# Mutations in a minibinder designed against a Micrococcales acetyltransferase-like enzyme

The target was an acetyltransferase-like enzyme of the isoleucine patch superfamily from Micrococcales, or possibly one domain of it. Its site comprised the N-terminal loop and the short strands that follow, which offered exposed backbone alongside aromatic and aliphatic side chains.

Target sequence: MTVGQFCSFAYGTRIVLGGEHQADFVSTYRFPSYPPFKEASGELAHRPTVTGGDVTIGNDVWIGHGSLILSGVSLGDGVIVGAGSVVRQNAPPYAVVVGNPARVSGFRFAPEQIEALLRIKWWDWSEDRLVAAMPQLVSDDIQGFIDAHDREG

Starting binder, 79 residues: HEDEPITLVARDEQGREVEVEITLRDIRNLLRVVRNMPPDPRDPEARRPEDYSIEVEINGRRVTATMRDLRRALRRAAQ

In silico complex, binder last:
Amino acid sequence: MTVGQFCSFAYGTRIVLGGEHQADFVSTYRFPSYPPFKEASGELAHRPTVTGGDVTIGNDVWIGHGSLILSGVSLGDGVIVGAGSVVRQNAPPYAVVVGNPARVSGFRFAPEQIEALLRIKWWDWSEDRLVAAMPQLVSDDIQGFIDAHDREG
Amino acid sequence: HEDEPITLVARDEQGREVEVEITLRDIRNLLRVVRNMPPDPRDPEARRPEDYSIEVEINGRRVTATMRDLRRALRRAAQ
């Protein structure tokens, strides 16, 4: 699991880091994991659990109250997960995802603004630069922020 | 090695102490998650940052890990 900078996680957030079952086996039960079947399993008892892969959470991600993030999910930079969501699929940068299963309900900004923010990468700035830019970071003037910083590099 | 399994001591859904295997990488990243969580408003005992917690399902086991639990696992891994 990896988590970027400046994320906000509401209480009740749950993260799954493995332990998935084999839906294509005769049984989904993990017989090799439990007595008496563990003792009878030999090398089967040492098999790794199935996982959907690592969980990757980008920068400036906001996860709403009571949301569940499944294994193998990637959340792009600036993603919002609506409260009570079950995230089973990747979310592209700046998407708003909601529901069970969570679906993209919209994007925070226009496509060209998202591209500019991903070039700017303000989450990688020095502390001094972040402090100086804080009035812009905590404003609704997205285009003014982009105009000031996209050309600076 | 950050992919090396280490033991996290946490609590199950019944409040019982349990041990689960996790990686050093996952412990560090869970600490980043917990640092950015508000306390549970329904838990009157969660008054300090060290008592902030997250629910995690690790290898089919649902556990609640506090910041204190995660820091303790890091200290044990450094020894």

Initially, the binder's first helix lay against target M1, V3 and F9, the following loop reached target Y11, and the third strand paired with target I15 and L17. Below, residues not labelled as the target's belong to the binder. However plausible, all structures and binding effects here were computed, and none was measured.

## 1. L30F and N36H

The candidate carrying L30F and N36H came out far behind the starting design in the prediction. In the first helix, L30 had rested against target M1, while N36 had only grazed target C7, S8 and F9. The mutant could not be placed reliably, so its contacts were unknown.

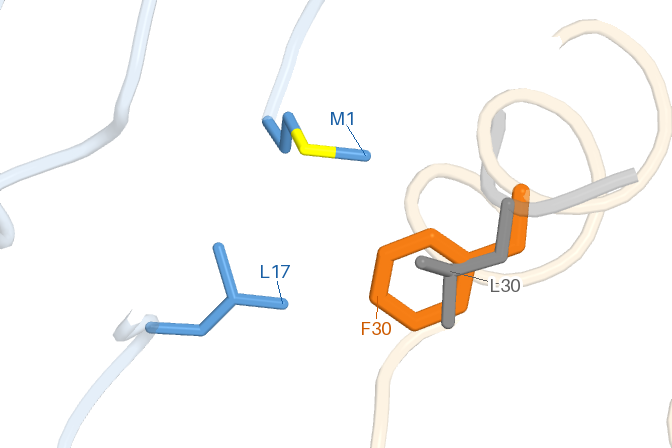
L30F near target M1 and L17, with the old side chain in gray, the new one in orange and target residues in blue. These views use one predicted model apiece and draw its polar contacts as dashes; some don't hold up in repeat predictions, and the text doesn't count them.

## 2. L30T and I54M

Pairing L30T with I54M also left the candidate far behind. The original side chains had made nonpolar contacts, L30 with target M1 and third-strand I54 with target I15. No dependable binding arrangement emerged, and either mutation could have been responsible.

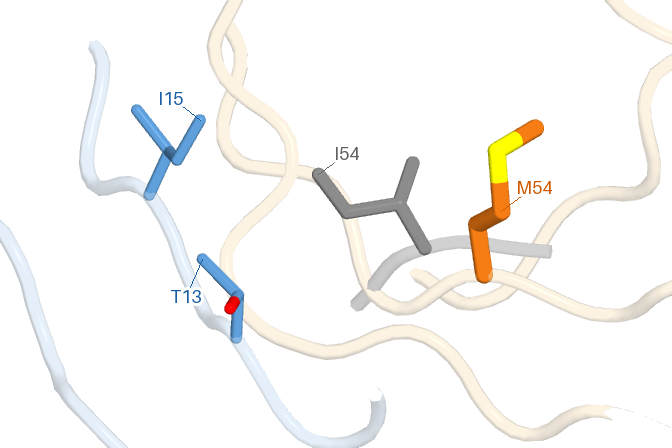
I54M laid onto the earlier design's pose, beside target T13 and I15.

## 3. L30K and V33T

With L30K and V33T, the prediction again fell far behind. Charged and polar groups replaced helix residues that had touched target M1 (L30) and target V3 and F9 (V33). This nonpolar patch probably suited them poorly, although no trustworthy complex was available to confirm that.

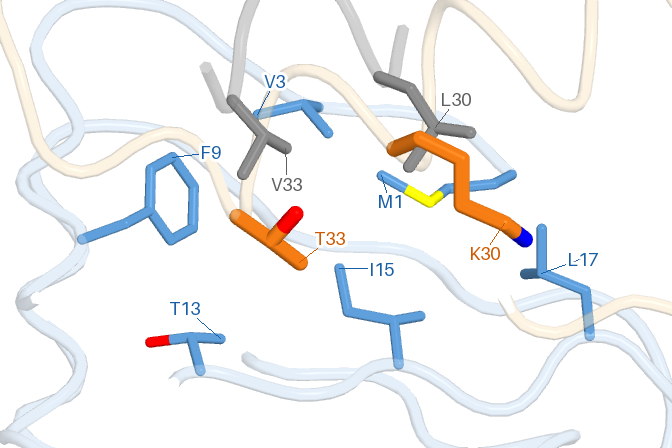
V33T and L30K laid onto the earlier design's pose, with target residues including M1, V3 and F9.

## 4. I22L and P38E

I22L with P38E came out far ahead in the prediction and became the working design. Position 22, in the second strand, brushed target L17 both before and after. In the loop, P38 had only skimmed target F9, A10 and Y11, whereas E38 formed a backbone-to-backbone hydrogen bond with target F9. Proline lacks an amide hydrogen and restricts the chain, so its removal may have mattered more than the added charge, though neither mutation was tested alone.

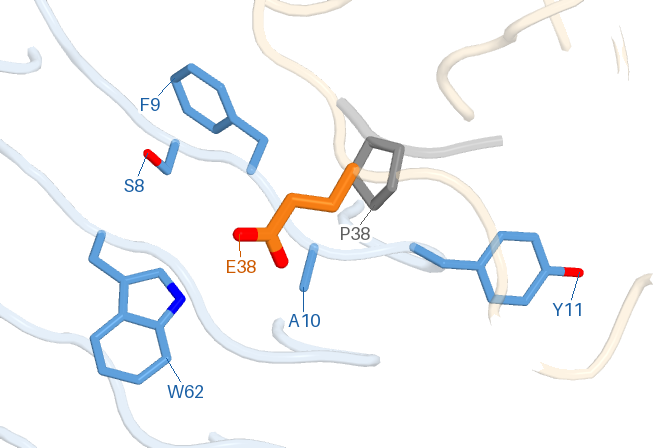
P38E beside target S8, F9, A10, Y11 and W62.

## 5. D26E and E57D

The prediction put D26E with E57D far behind the working design. Helix residue D26 had hydrogen-bonded to the backbone of target M1; the longer glutamate lost that bond and stayed near the similarly charged target D54. D57 preserved the strand pairing with target I15 and L17 and the contact with target V16, making position 26 the likelier cause.

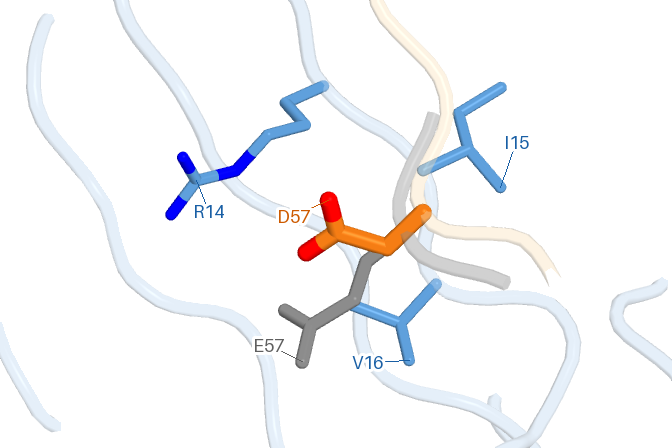
E57D beside target R14, I15 and V16.

## 6. L22Y and D40N

The combination of L22Y and D40N finished far behind. Tyrosine made fuller contact with target L17 than leucine had, but E57 lost its contact with target V16. Loop residue 40 remained against target Y11. The bulky ring may have disturbed the strand's fit, or the loop may have needed aspartate.

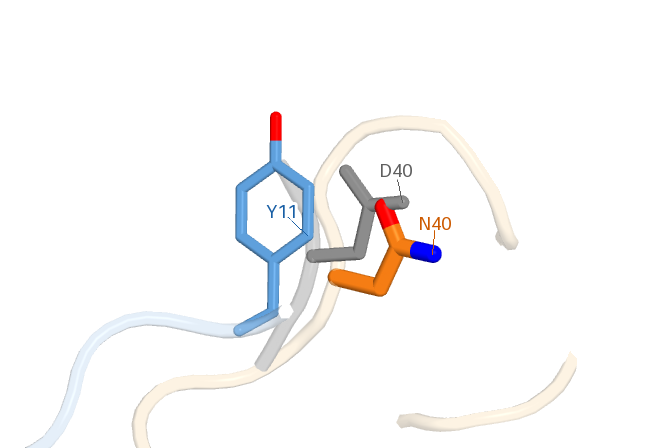
D40N next to target Y11.

## 7. R25Q, R32Y and R62Y

Together, R25Q, R32Y and R62Y came out far behind in the prediction. Q25 turned a marginal contact into a hydrogen bond with the backbone of target M1, and Y62, in the fourth strand, removed a positive charge near target R14. Helix residue 32 still touched target V3, but its hydrogen bond moved from that residue's backbone to the backbone of target F6. This shift possibly outweighed the apparent gains.

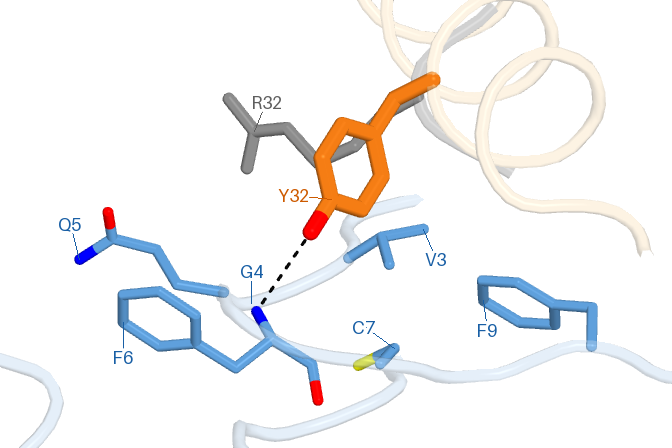
R32Y with target V3, G4, Q5, F6, C7 and F9.

## 8. P5I, L22T and E55D

A candidate bearing P5I, L22T and E55D moved ahead in the prediction, and all three mutations were carried forward. Position 5, in the first strand, made no lasting target contact in either form, and T22 gave up a faint contact with target L17. Like E55, D55 lay against target R14 and bonded through its backbone to target I15. These contacts did not explain the gain.

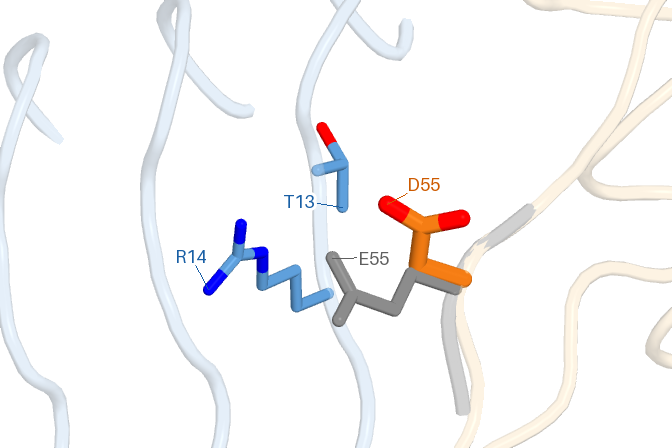
E55D beside target T13 and R14.

## 9. E4R and R42G

E4R and R42G left the prediction about level and were not kept. Neither residue at loop position 4 engaged the target. Glycine removed the light contact between R42 and target Y11, and E38 lost contact with target A10, suggesting that both interactions were dispensable.

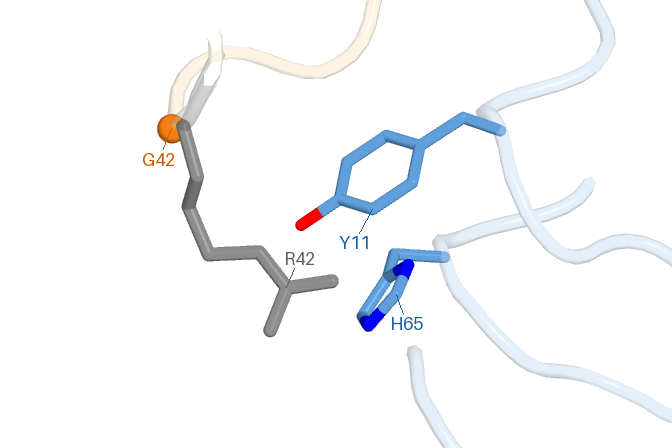
R42G near target Y11 and H65.

## 10. R47Q and D51N

R47Q with D51N came out ahead in the prediction and became the working design. Both mutations replaced charged loop residues with neutral amides, at positions without persistent target contact before or after. Elsewhere, E38 lost contact with target A10. The interface offered no explanation, although an effect on the binder's own loop was conceivable.

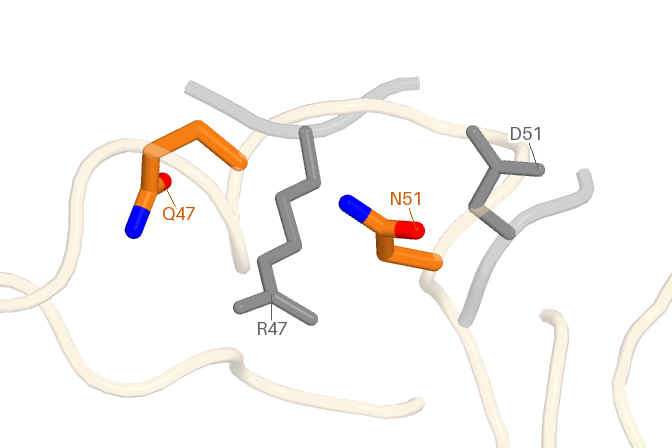
R47Q and D51N, with no target residue close enough to be drawn.

## 11. E38A and D55E

Introducing E38A and D55E put the candidate behind. A38 retained the backbone hydrogen bonds that E38 by then made with target F9 and Y11. E55 kept the existing strand contacts and added a salt bridge to target R14. The contacts did not account for the decline, and a new charge pair evidently did not guarantee better predicted binding.

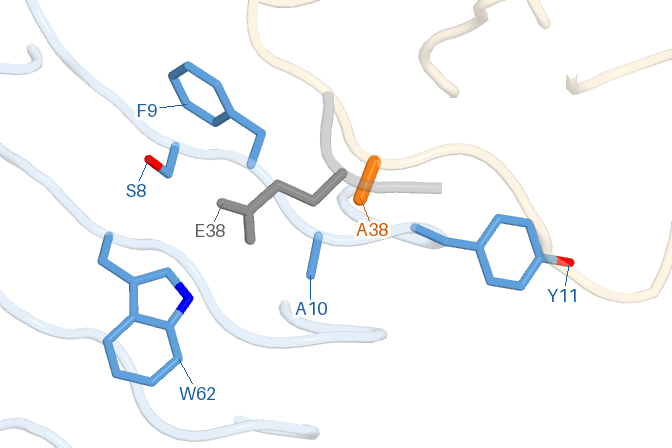
E38A beside target S8, F9, A10, Y11 and W62.

## 12. E38A and D40P

When E38A was combined with D40P, the candidate fell far behind. P40 still touched target Y11, but residue 38 lost its backbone bond to that tyrosine while keeping the bond to target F9. Because A38 had preserved this pairing in candidate 11, the rigid proline was the more likely source of the disruption.

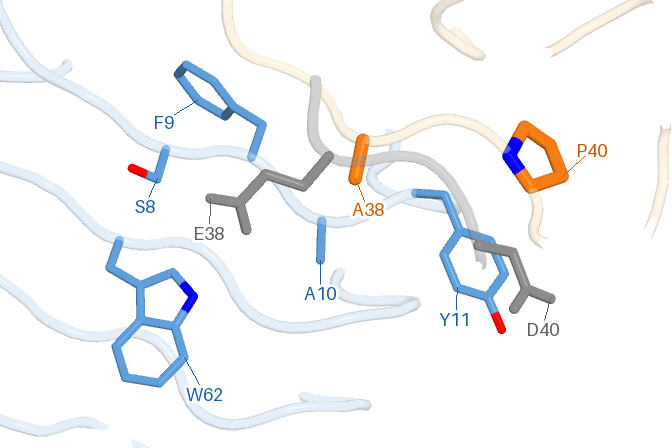
E38A and D40P with target S8, F9, A10, Y11 and W62.

## 13. N36S and D40T

N36S plus D40T trailed far behind in the prediction. S36 kept the backbone bond and close contact that N36 had developed with target F9, and T40 stayed against target Y11. Between them, however, M37 lost contact with target F9 and E38 lost its backbone bond to target Y11. Every candidate replacing D40 had fallen far behind, hinting that aspartate helped shape the loop.

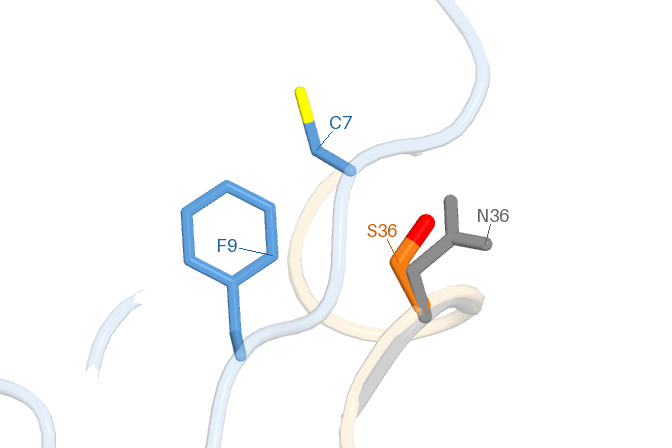
N36S near target C7 and F9.

## 14. N36A, R42M and R62Y

The candidate with N36A, R42M and R62Y came out behind. A36 maintained the interactions with target F9, M42 lost a glancing contact with target Y11, and Y62 lay against target R14 without arginine's repelling charge. Elsewhere, I54 gained contact with target I15, while N59 lost a backbone bond to target L17. No single cause could be separated from these mixed changes.

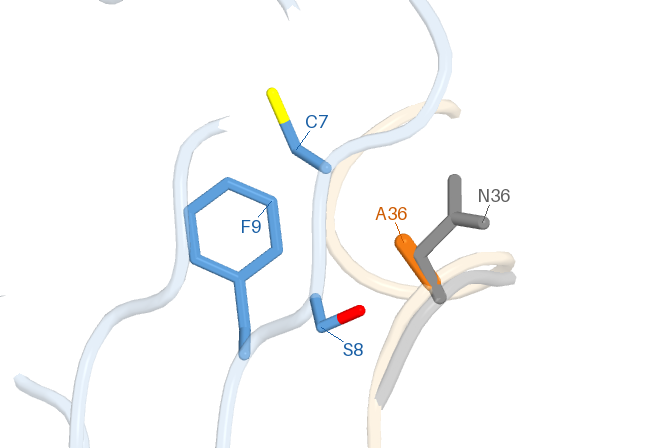
N36A beside target C7, S8 and F9.

## 15. R32G and E57R

R32G together with E57R landed far behind in the prediction. Glycine abolished the hydrogen bond from R32 to the backbone of target G4 and may also have loosened the helix. R57 retained the strand contacts with target I15, V16 and L17, although N59 lost its bond to target L17. Like candidate 7, this result suggested a role for R32 without isolating it.

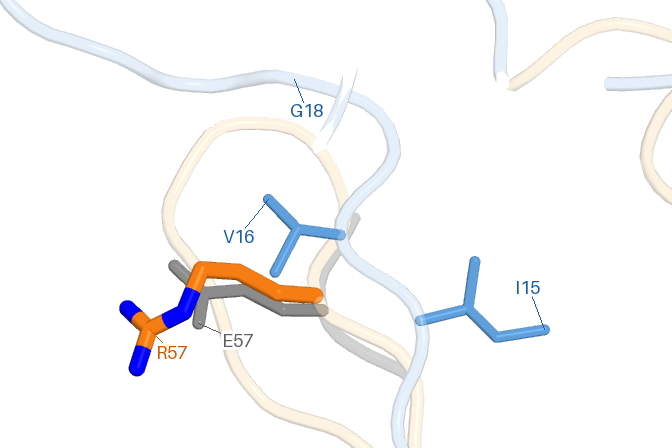
E57R near target I15, V16 and G18.

## 16. E57I and R62F

With E57I and R62F, the candidate ran roughly even with the working design, which was retained. I57 preserved the pairing with target I15 and L17 and the contact with target V16, consistent with a position that worked largely through its backbone. F62 stayed against target R14 without the like charge. N59 again lost its bond to target L17, so that loss alone probably did not explain the preceding setbacks.

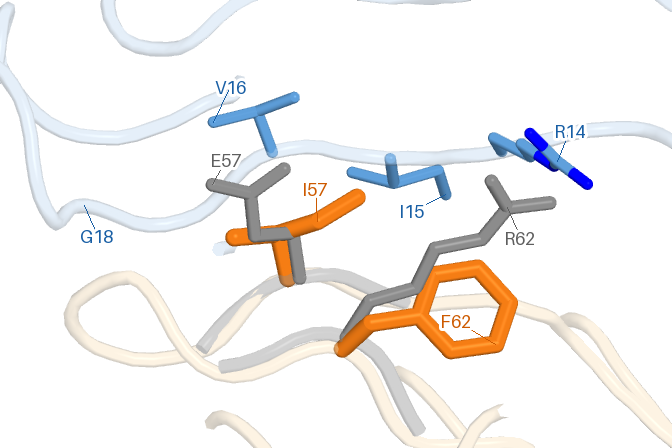
E57I and R62F with target R14, I15, V16 and G18.

## 17. R25I, L30S and V33L

The helix mutations R25I, L30S and V33L came out far behind. R25 had lain at the fringe of target M1 and T2, L30 against target M1, and V33 against target F9. As with every other replacement of L30, the binder's placement became uncertain, which pointed to that leucine despite the accompanying mutations.

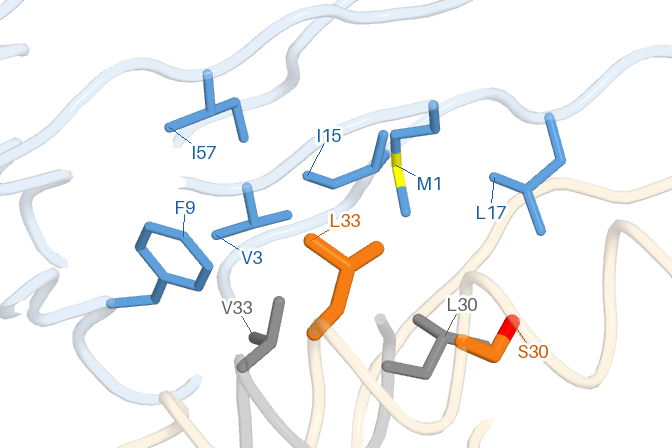
V33L and L30S with target residues including M1, V3 and F9.

## 18. M37V, D55E and M67V

M37V, D55E and M67V made little difference to the prediction and were not adopted. V37 reached target F9 less well than methionine, E55 kept the contacts with target R14 and I15, and position 67, in the second helix, remained outside the interface. N29, R32 and V33 gained contact with target V3, while N59 lost its bond to target L17. Gains and losses may have cancelled.

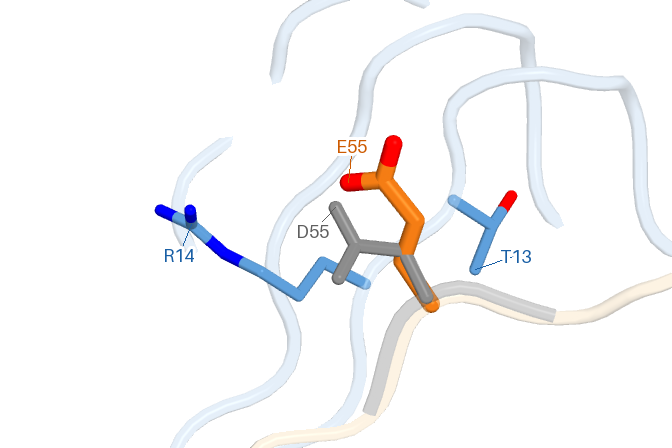
D55E beside target T13 and R14.

## The final design and what the predictions favored

Candidate 10 was the best overall, with a confidently modelled interface, and came out far ahead of the starting design in the prediction. It carried P5I, I22T, P38E, R47Q, D51N and E55D.

Final sequence: HEDEIITLVARDEQGREVEVETTLRDIRNLLRVVRNMEPDPRDPEAQRPENYSIDVEINGRRVTATMRDLRRALRRAAQ

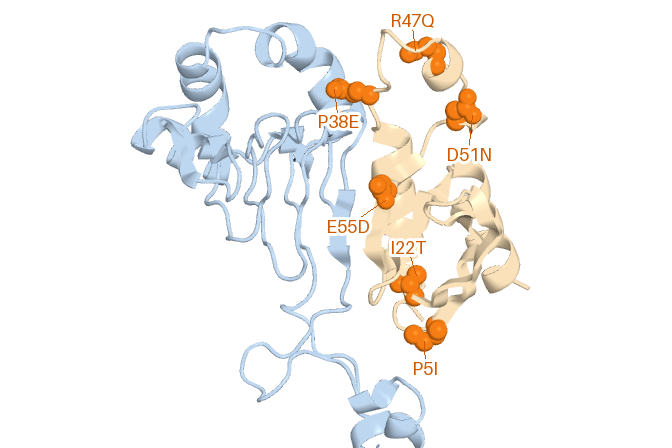
The whole final complex, with the target in pale blue, the binder in pale orange and side chains that differ from the start as orange spheres.

The predictions favored a binder that satisfied the target's exposed backbone while covering the adjacent nonpolar side chains. In the helix, this meant polar D26, N29 and R32 bonding to the backbone of target M1, V3 and G4, with aliphatic L30 and V33 against target M1 and F9. Further along, N36 and a non-proline residue at 38, here glutamate, paired with the target backbone at F9 and Y11. M37, D40 and P41 lay against those same aromatic residues.

The third strand supplied backbone pairing through positions 55 and 57, with hydrophobic V56 against target I15 and L17. Aspartate at 55 did at least as well as glutamate in the combinations tried, and position 57 accommodated glutamate or isoleucine. Neutral amides at 47 and 51 were favored as a pair.

The predictions argued against proline at 38 or 40, and against replacing D26, L30, R32 or D40, even with close chemical relatives at 26 and 40. Because mutations always came in groups, these preferences for individual positions remained inferences.